# Substitutions in a nanobody directed at Cse2/CasB

The nanobody covered a patch of helices and neighbouring loops on Cse2/CasB, a type I-E CRISPR-associated protein from Micrococcaceae. Aliphatic, aromatic and charged side chains shared this surface.

Target sequence: MTGTTTKSEGGSGMSEIRDSMRELMGEVLARRDTDPRYRAGVARGLDMMTEHYAYPWVLRFVDQEKDKAAYLRAAGLCAAYRDIPQAGKPLGASLRALSLHRSGKKSLDPADPDVIASRLAGLQGQDLENAAATIRRFLDLARGSGVGFDFYRIGRLLSRWGNGFTEASQKVRSTTIGDYYGAWTFDAAGTSNDNPAGELN

Starting nanobody: QVQLQESGGGLVEAGGSLRLSCLGSGLISNLVLVGWFRQAPGKEREFVASIRIIDGRTNYADSVKGRFTISRDNAKNTVYLQMSSLKPEDTAVYYCAGIDLLIRLVWGQGTQVTVSS

This is the structural model for those sequences.
């Protein structure tokens, strides 16, 4: 199912630009559990050394060569991690939920980062391939937890990643860290003001 | 590494107002979050307010909602805490803190706020 509305009202063609990442991810999400050949092929896009096996299913969604790697890695992650639920929330919020699930704590302490916080900090200076690998490690840690991730947002994040030093990648990292810590508190008793809503906005 | 310096503390009557400033030695636009914390004598340091630098999203402790406002001025490289309707229980040393893109936590030196009854 495409995520792009194609019904024309006589406007310019630019107003109906397709969201090809959403179309790709919609297809992967629909087929990752029901089509083992599709799943196995798309999952090969996760690694540069095997990505060409995913080309028949992924490249028809790629409009610009510069986006090819991001599409392959994101689709590959979604296919390879079919046991991770799709959830419409920012990466940082998913990582917060994961850290809290793993620790059993009610709040995160920046002075005592866990492995997820440490890897999130380590995204600085990572190129696209290393960033995708870091996201893969987050998904590995999330297996069995019930914590969901938004694979579409992961794809958008990777497509804007650049070489890891761009302003776009810094904005992605800043947004993710901000979502991760949310209502930032120190709490010796495990109480925090981020508990009242249970979720960040 | 960004260093933070608070200013604006002092003695104020209950019901009064005060504005605290947190000035960065490097660009606060390089931070992810800036927050205000406070510590009263004999008590643990507690969260007051925070601001997400990239988009200005704020969060407040319940004890200060509606009375305090956190804001930023990127041109002056400063984060503010506007305190209104001050109460004696707001008496504390107020600290500015920041988290950068490497998730490094930095603290200011603190500024004393004393609210007389």
């Amino acid at each position: 199912m495409t995520g792009t509305t194609t019904k024309s009202e006589g406007g310019s063609g630019m107003s109906e630009i397709r969201d090809s990442m959403r179309e790709l991810m919609g297809e992967v999400l629909a087929r990752r559990d029901t089509d083992p050949r599709y799943r196995a092929g798309v999952a090969r896009g996760l690694d540069m050394m095997t990505e060409h096996y995913a080309y028949p299913w992924v490249l028809r969604f790629v409009d610009q060569e510069k986006d090819k790697a991001a599409y392959l890695r994101a689709a590959g992650l979604c296919a390879a991690y079919r046991d991770i639920p799709q959830a419409g929330k920012p990466l940082g919020a998913s990582l917060r939920a994961l850290s809290l699930h793993r620790s059993g704590k009610k709040s995160l302490d920046p002075a005592d980062p866990d492995v997820i916080a440490s890897r999130l900090a380590g995204l600085q200076g990572q190129d696209l391939e290393n960033a995708a690998a870091t996201i893969r490690r987050f998904l590995d840690l999330a297996r069995g937890s019930g914590v969901g991730f938004d694979f579409y947002r992961i794809g958008r994040l990777l497509s804007r990643w650049g070489n890891g030093f761009t302003e776009a990648s810094q904005k992605v990292r800043s947004t993710t860290i901000g979502d991760y810590y949310g209502a930032w508190t120190f709490d010796a008793a495990g109480t925090s003001n981020d508990n009242p809503a249970g979720e960040l906005n | 590494q960004v260093q933070l310096q608070e200013s604006g503390g002092g003695l104020v009557e209950a019901g009064g107002s005060l504005r605290l400033s947190c000035l960065g030695s490097g660009l606060i636009s390089n931070l992810v979050l800036v927050g205000w914390f406070r510590q009263a004598p004999g008590k643990e340091r507690e969260f007051v307010a925070s601001i997400r630098i990239i988009d200005g999203r704020t969060n407040y402790a319940d004890s200060v909602k509606g009375r305090f406002t956190i804001s930023r001025d990127n041109a002056k490289n400063t984060v503010y805490l506007q305190m209104s309707s001050l109460k004696p229980e707001d008496t504390a040393v107020y600290y500015c803190a920041g988290i950068d893109l490497l998730i490094r936590l930095v603290w200011g030196q603190g500024t004393q706020v004393t609210v007389s009854s």

Residues are numbered sequentially along each chain, not by an antibody scheme. All structures and binding changes came from computational prediction rather than measurement.

At the start, the binder's CDR3 reached the target's helices around A121 and I177, CDR2 lay along K171 to A183, and framework residues met W184 to F186. Each mutant was built on, and compared with, the best design so far, called the working design. Substitutions always refer to the binder.

Mutant 1. The binder carrying R52→L + I99→L was predicted to outperform the starting design. In CDR2, R52 had touched target G178 and formed a salt bridge with D179, whereas leucine rested against T175. In CDR3, L99 kept isoleucine's contacts with target P110, Y181 and W184. The pose shifted, and binder L101 left target S174. The salt bridge was apparently dispensable, perhaps because pairing exposed charges barely repays the cost of shedding their water. Both substitutions were carried forward.

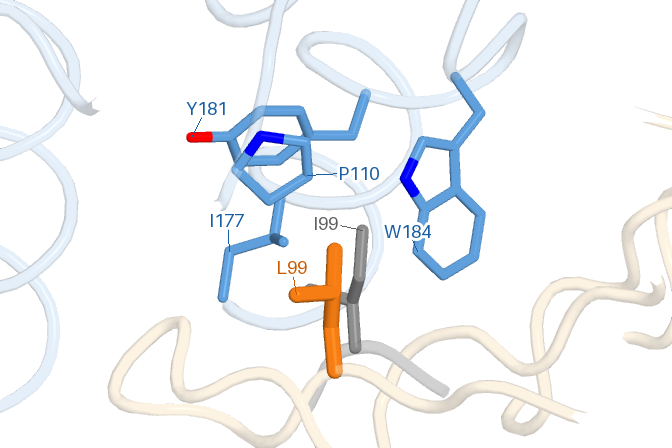
I99→L beside target P110, I177, Y181 and W184, with the old side chain gray, the new one orange and target residues blue. Here and below, any dashes link polar atoms that lie close in one sampled model; the text counts only contacts that most of the models share.

Mutant 2. With S50→G + N59→S, the binder was expected to stick less well than the working design. Both original CDR2 residues had hydrogen-bonded to the backbone of target G182. In a shifted pose, glycine made no steady contact, while S59 bonded to the A183 backbone and touched T185. Losing both bonds to G182 may have loosened this edge of the interface.

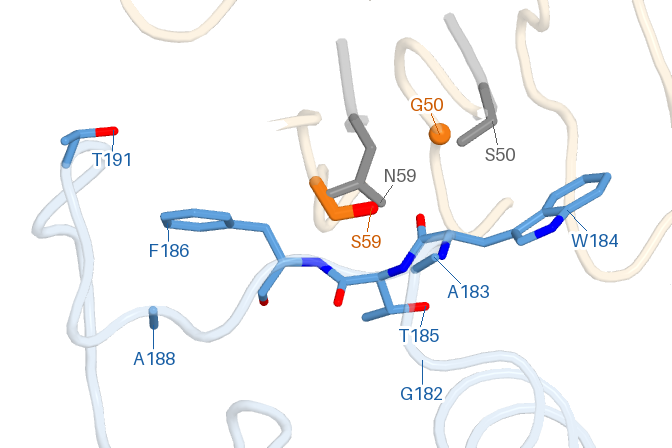
N59→S and S50→G near target G182, A183, W184 and T185.

Mutant 3. Predicted engagement of the target intensified with L102→F + I103→M, both in CDR3. L102 had only grazed target A121, whereas phenylalanine lay against Q124. Methionine kept isoleucine's contacts with target L120, A121 and Y181 and added A117, I177 and Y180. Its long, flexible side chain plausibly filled this hydrophobic pocket between helices more fully. Although the pose shifted and binder L99 lost target P110, this became the working design.

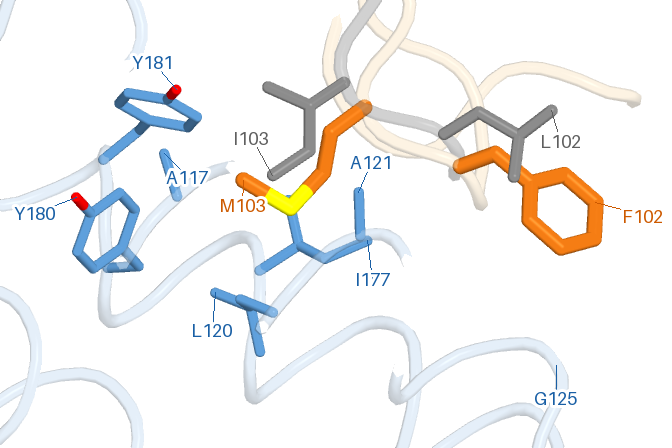
I103→M and L102→F among target A117, L120, A121, I177, Y180 and Y181.

Mutant 4. Given L99→T + D100→L, the binder was predicted to bind far worse. L99 had leaned on target Y181, and its CDR3 neighbour D100 had just brushed I177. The mutant could not be placed with confidence, so its contacts were unknown. A smaller, more polar threonine might cover the tyrosine poorly, or the loop might have needed its aspartate.

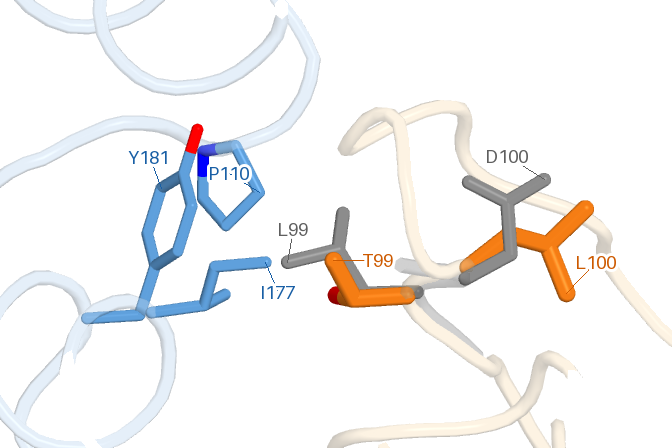
L99→T and D100→L with target P110, I177 and Y181.

Mutant 5. The substitutions I54→V + F102→L brought essentially no change in predicted binding. In CDR2, valine kept target K171 and S174 but lost Q170. L102 gave up Q124 for a light touch on A121, and binder L52 and L101 lost T175 and Q124, respectively. Unless valine compensated, the phenylalanine mattered little, suggesting that methionine drove the gain in mutant 3. The working design stayed as it was.

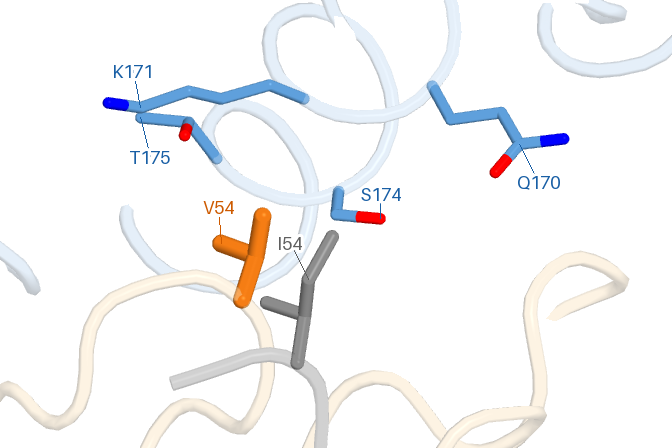
I54→V beside target Q170, K171, S174 and T175.

Mutant 6. Modelled binding after N30→G + L52→R was much weaker. Position 30, in CDR1, had no steady target contact in either form. Arginine regained G178 and the D179 salt bridge, but the pose moved, binder I54 lost target S174, and L101 traded Q124 for S174. The restored charge pair may have come at the expense of nearby packing, though glycine could also have loosened CDR1.

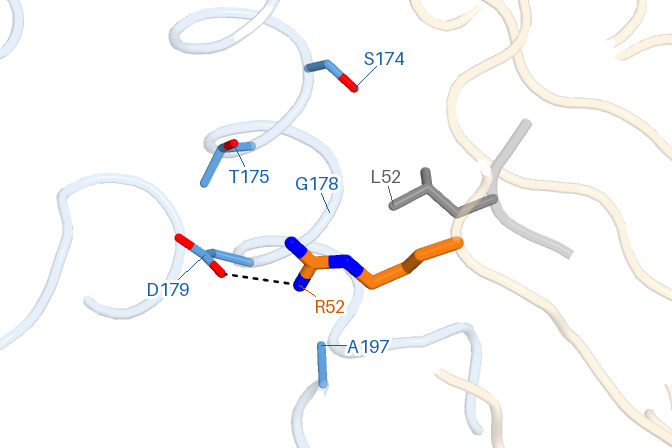
L52→R near target S174, T175, G178 and D179.

Mutant 7. The binder carrying V32→P + L105→I fell far short of the working design in predicted binding. In CDR1, V32 had contacted target S174 and I177, and proline kept only S174. In CDR3, I105 met P110 and A111 just as leucine had. The pose shifted, costing binder L52 and L101 their contacts with T175 and Q124. Proline, which restricts the backbone and lost a hydrophobic partner, seemed the likelier cause.

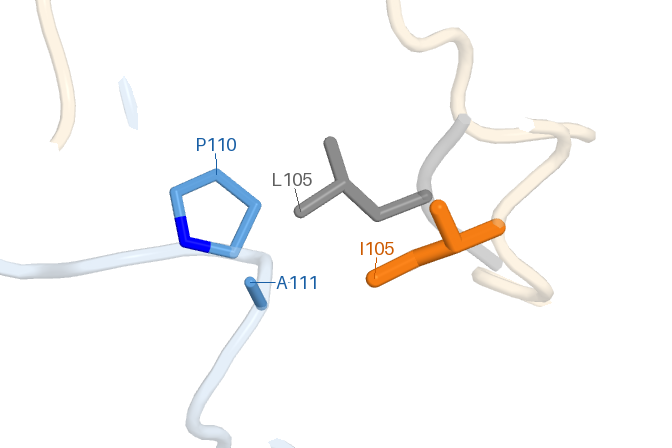
L105→I against target P110 and A111.

Mutant 8. Bearing L52→S + L101→T, the binder was expected to stick much less well. L52 had rested on target T175, and L101, in CDR3, on Q124 and R173. No reliable pose emerged. Leucine can cover the carbon-rich parts of such polar side chains, and two smaller hydroxyl-bearing residues probably offered less of that cover.

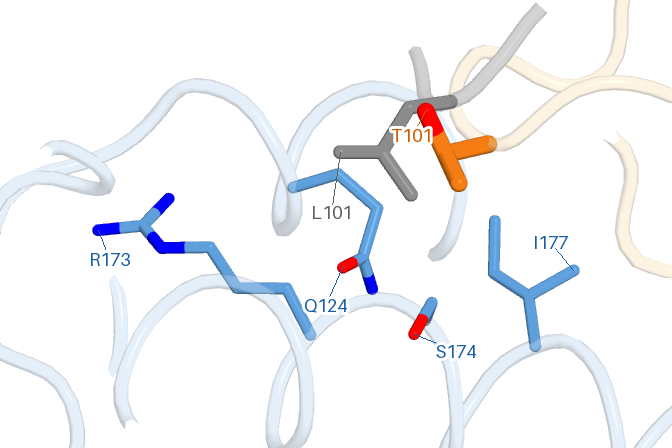
L101→T with target Q124, R173, S174 and I177.

Mutant 9. Predicted engagement waned with F102→L + M103→V. L102 only skimmed target A121 and Q124. Valine kept A121, I177 and Y181 but no longer reached A117, L120 or Y180, and the pose shifted. Because F102→L had been tolerated in mutant 5, an underfilled pocket at position 103 was the more plausible explanation.

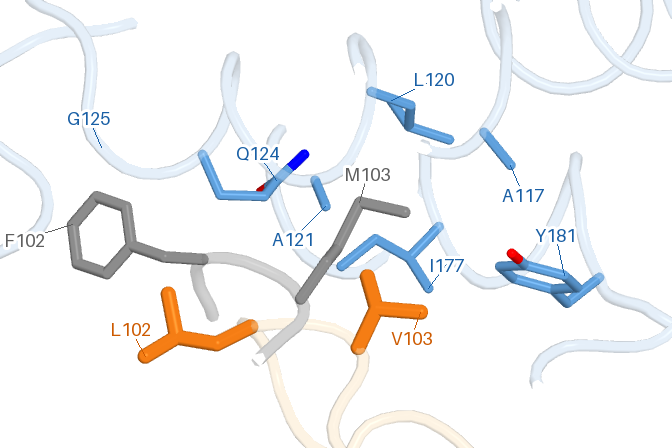
M103→V and F102→L among target A117, L120, A121, Q124, I177 and Y181.

Mutant 10. Given V32→L + N59→H, the binder was predicted to bind far worse. V32 had sat against target S174 and I177, and N59, in the working design's pose, against F186. Both replacements were bulkier and might have crowded the interface, but without a trustworthy pose that remained a guess.

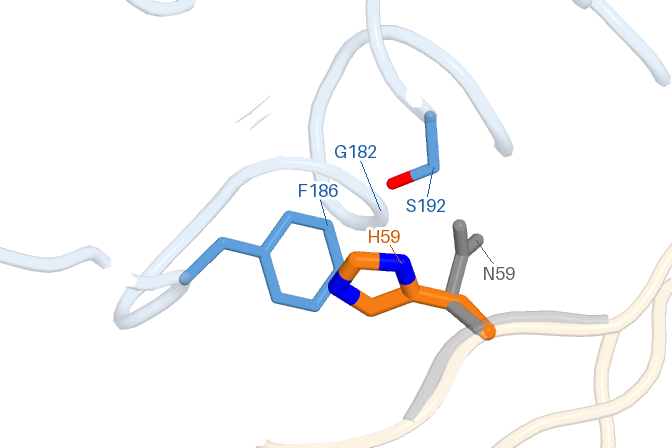
N59→H, laid onto the earlier design's pose, near target G182, F186 and S192.

Mutant 11. The pair D100→Y + L101→I produced a large decline in computed binding. Tyrosine found no steady partner. Isoleucine exchanged leucine's packing on target Q124 and R173 for glancing contacts with Q124, S174 and I177, and in the shifted pose binder I54 lost S174. Either substitution might have reshaped CDR3, one by removing the aspartate and the other by branching close to the backbone.

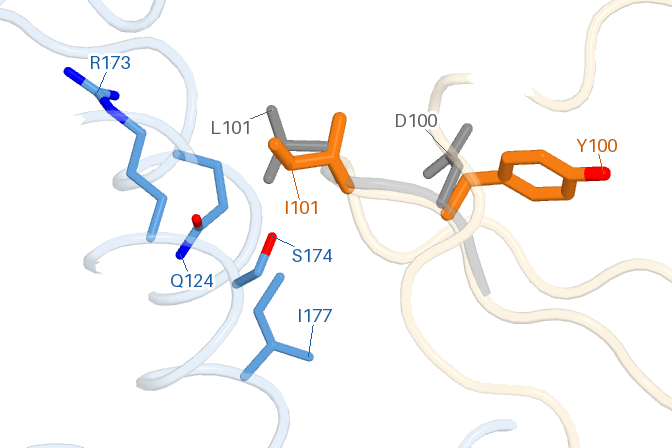
L101→I and D100→Y with target Q124, R173, S174 and I177.

Mutant 12. Predicted binding after D100→Y + F102→L was much weaker. Y100 again made no steady contact, and L102 grazed target A121 and Q124. As the pose moved, binder L105 traded target A111 for W184, and W107 gained F186. Since L102 had been tolerated before, suspicion fell on position 100. The aspartate hardly touched the target, so any role it had probably lay in shaping the loop.

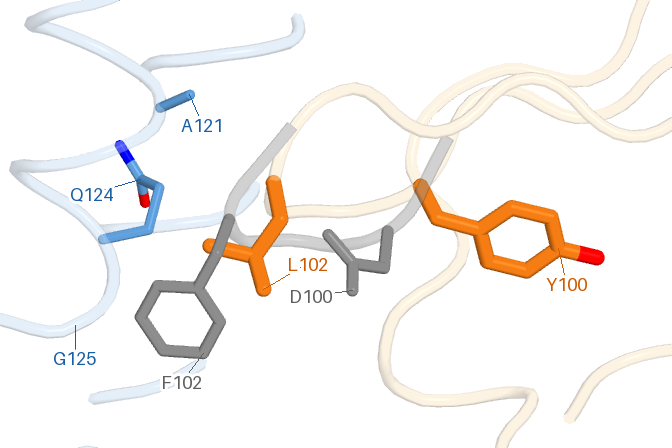
F102→L and D100→Y near target A121, Q124 and G125.

Mutant 13. The binder carrying L33→N + L101→F was predicted to underperform the working design by a wide margin. L33, in CDR1, had lightly touched target Y181, while L101 had lain on Q124 and R173. The modelled complex was too uncertain to interpret. A polar amide near the target's hydrophobic patch, or a ring too large for the leucine's site, could have been responsible.

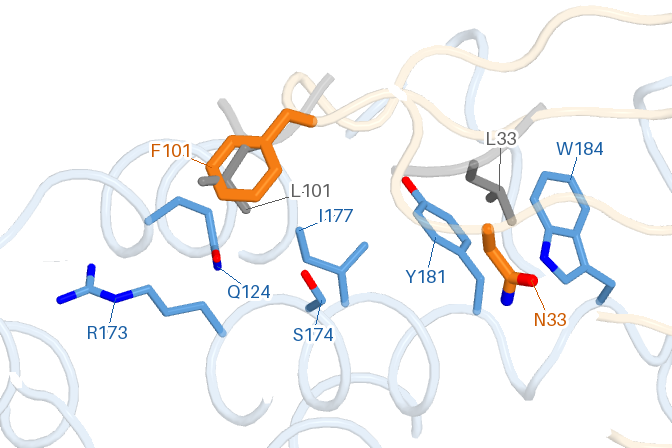
L101→F and L33→N with target Q124, R173, I177, Y181 and W184.

Mutant 14. With L52→R + M103→V, the binder was expected to stick far less well. Arginine again paired with target D179, and valine again lost A117, L120 and Y180. The pose shifted, and binder I54 and L101 lost S174 and Q124, as in mutant 6. The drop exceeded that of mutant 9, which shared V103, adding to the case against arginine.

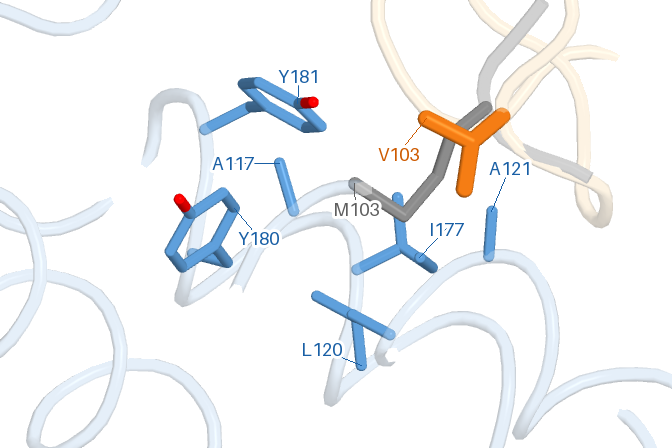
M103→V among target A117, L120, A121, I177, Y180 and Y181.

Mutant 15. Modelled engagement intensified with N59→S + L105→A. Serine packed against target G182 and A183 instead of F186. Alanine barely reached P110, where leucine had covered P110 and A111. The pose shifted: binder framework residue F37 moved from target W184 to P110, R45 formed a salt bridge with D109, and L33 met G178. Smaller side chains may have let the framework settle against the target's loop. Both were kept, and the return of S59 hinted that glycine had been the problem in mutant 2.

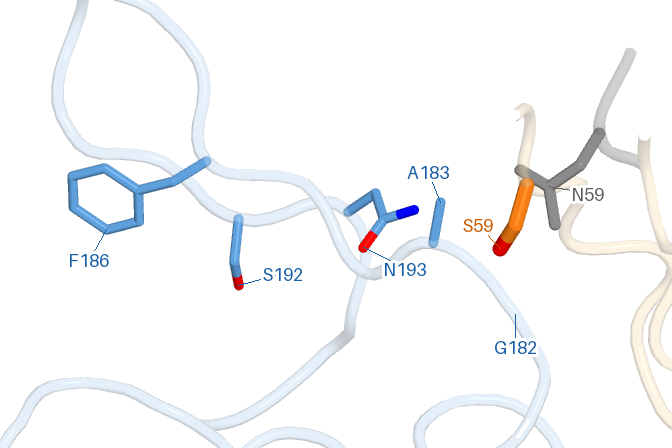
N59→S near target G182, A183 and F186.

Mutant 16. Given D100→W + F102→W, the binder was predicted to bind far worse. D100 had brushed target I177 and F102 had lain against Q124, but the mutant yielded no dependable pose. Two large rings may have overloaded CDR3, and the result matched the earlier declines whenever D100 was replaced.

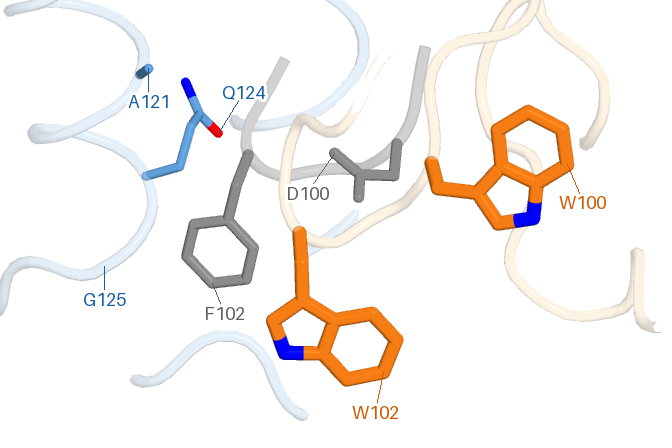
F102→W and D100→W, laid onto the earlier design's pose, near target A121, Q124 and G125.

Mutant 17. The substitutions I28→L + S50→L improved predicted binding. Position 28, in CDR1, had no steady contact before or after. S50 had only grazed target G182, whereas leucine packed on both G182 and Y181. Binder L33 moved from target G178 to I177, and S59 hydrogen-bonded to the A183 backbone. Extra nonpolar cover for Y181 was the evident candidate, though an indirect effect of L28 could not be excluded. Both were carried forward.

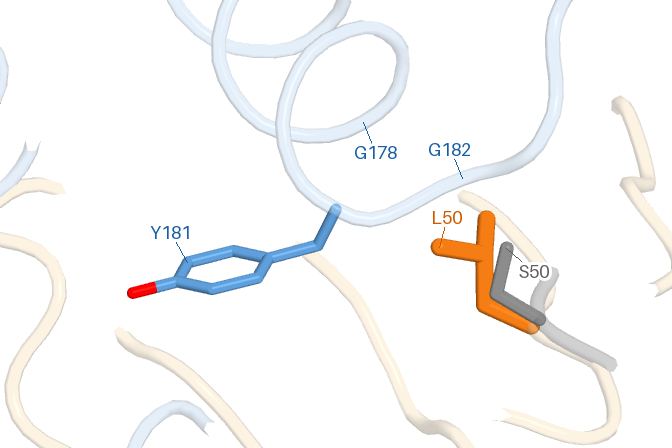
S50→L beside target G178, Y181 and G182.

Mutant 18. Computed binding after D55→E + F102→I was weaker. In CDR2, D55 had formed a salt bridge with target K171, while the longer glutamate merely packed against it and hydrogen-bonded to T175. Binder I54 lost Q170 and K171, and I102 left Q124 for a slight contact with A121. As leucine had been tolerated at 102, the disturbance around K171 seemed the likelier cause, although isoleucine may have contributed.

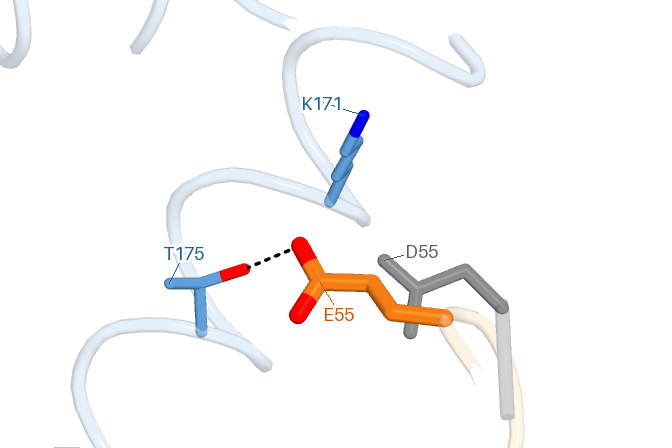
D55→E with target K171 and T175.

Mutant 17 was the best design overall, with a confidently modelled interface and far better predicted binding than the start. It carried I28→L + S50→L + R52→L + N59→S + I99→L + L102→F + I103→M + L105→A.

Final nanobody: QVQLQESGGGLVEAGGSLRLSCLGSGLLSNLVLVGWFRQAPGKEREFVALILIIDGRTSYADSVKGRFTISRDNAKNTVYLQMSSLKPEDTAVYYCAGLDLFMRAVWGQGTQVTVSS

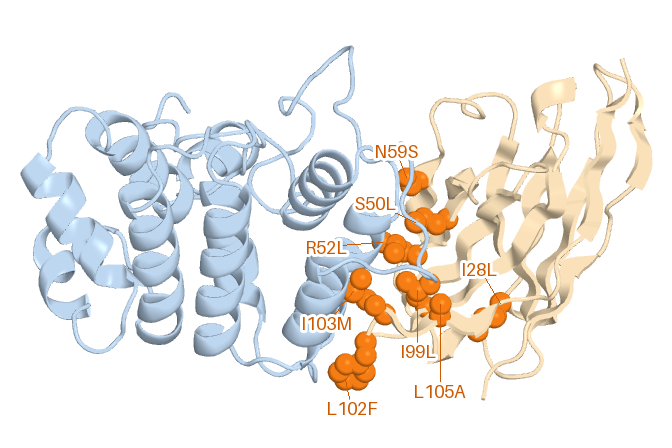
The final complex, with the target pale blue, the binder pale orange and side chains that differ from the start as orange spheres.

Because substitutions came in pairs, preferences at single positions remained inferences. The predictions favored a hydrophobic centre: a long, flexible methionine at binder position 103 in the pocket formed by target A117, L120, A121, I177, Y180 and Y181. Around it, binder L50 and L99 covered Y181, and V32 and L33 covered I177. Binder F102 rested on target Q124, though leucine appeared acceptable there.

At the rim, the predictions favored small residues at binder positions 59 and 105, with S59 bonding to the target's A183 backbone and framework F37 and W107 meeting P110. Binder D55, R45 and E44 formed salt bridges with target K171, D109 and K105, respectively. Binder L52, D100 and L101 looked worth keeping, despite making no firm contact in the final model.

The predictions argued against arginine at 52, even with its salt bridge, against a short valine at 103, and against large nonpolar residues at 100. More tentatively, they disfavored glycine at 50, glutamate at 55, proline or leucine at 32, and polar replacements for the leucines at 33, 52, 99 and 101.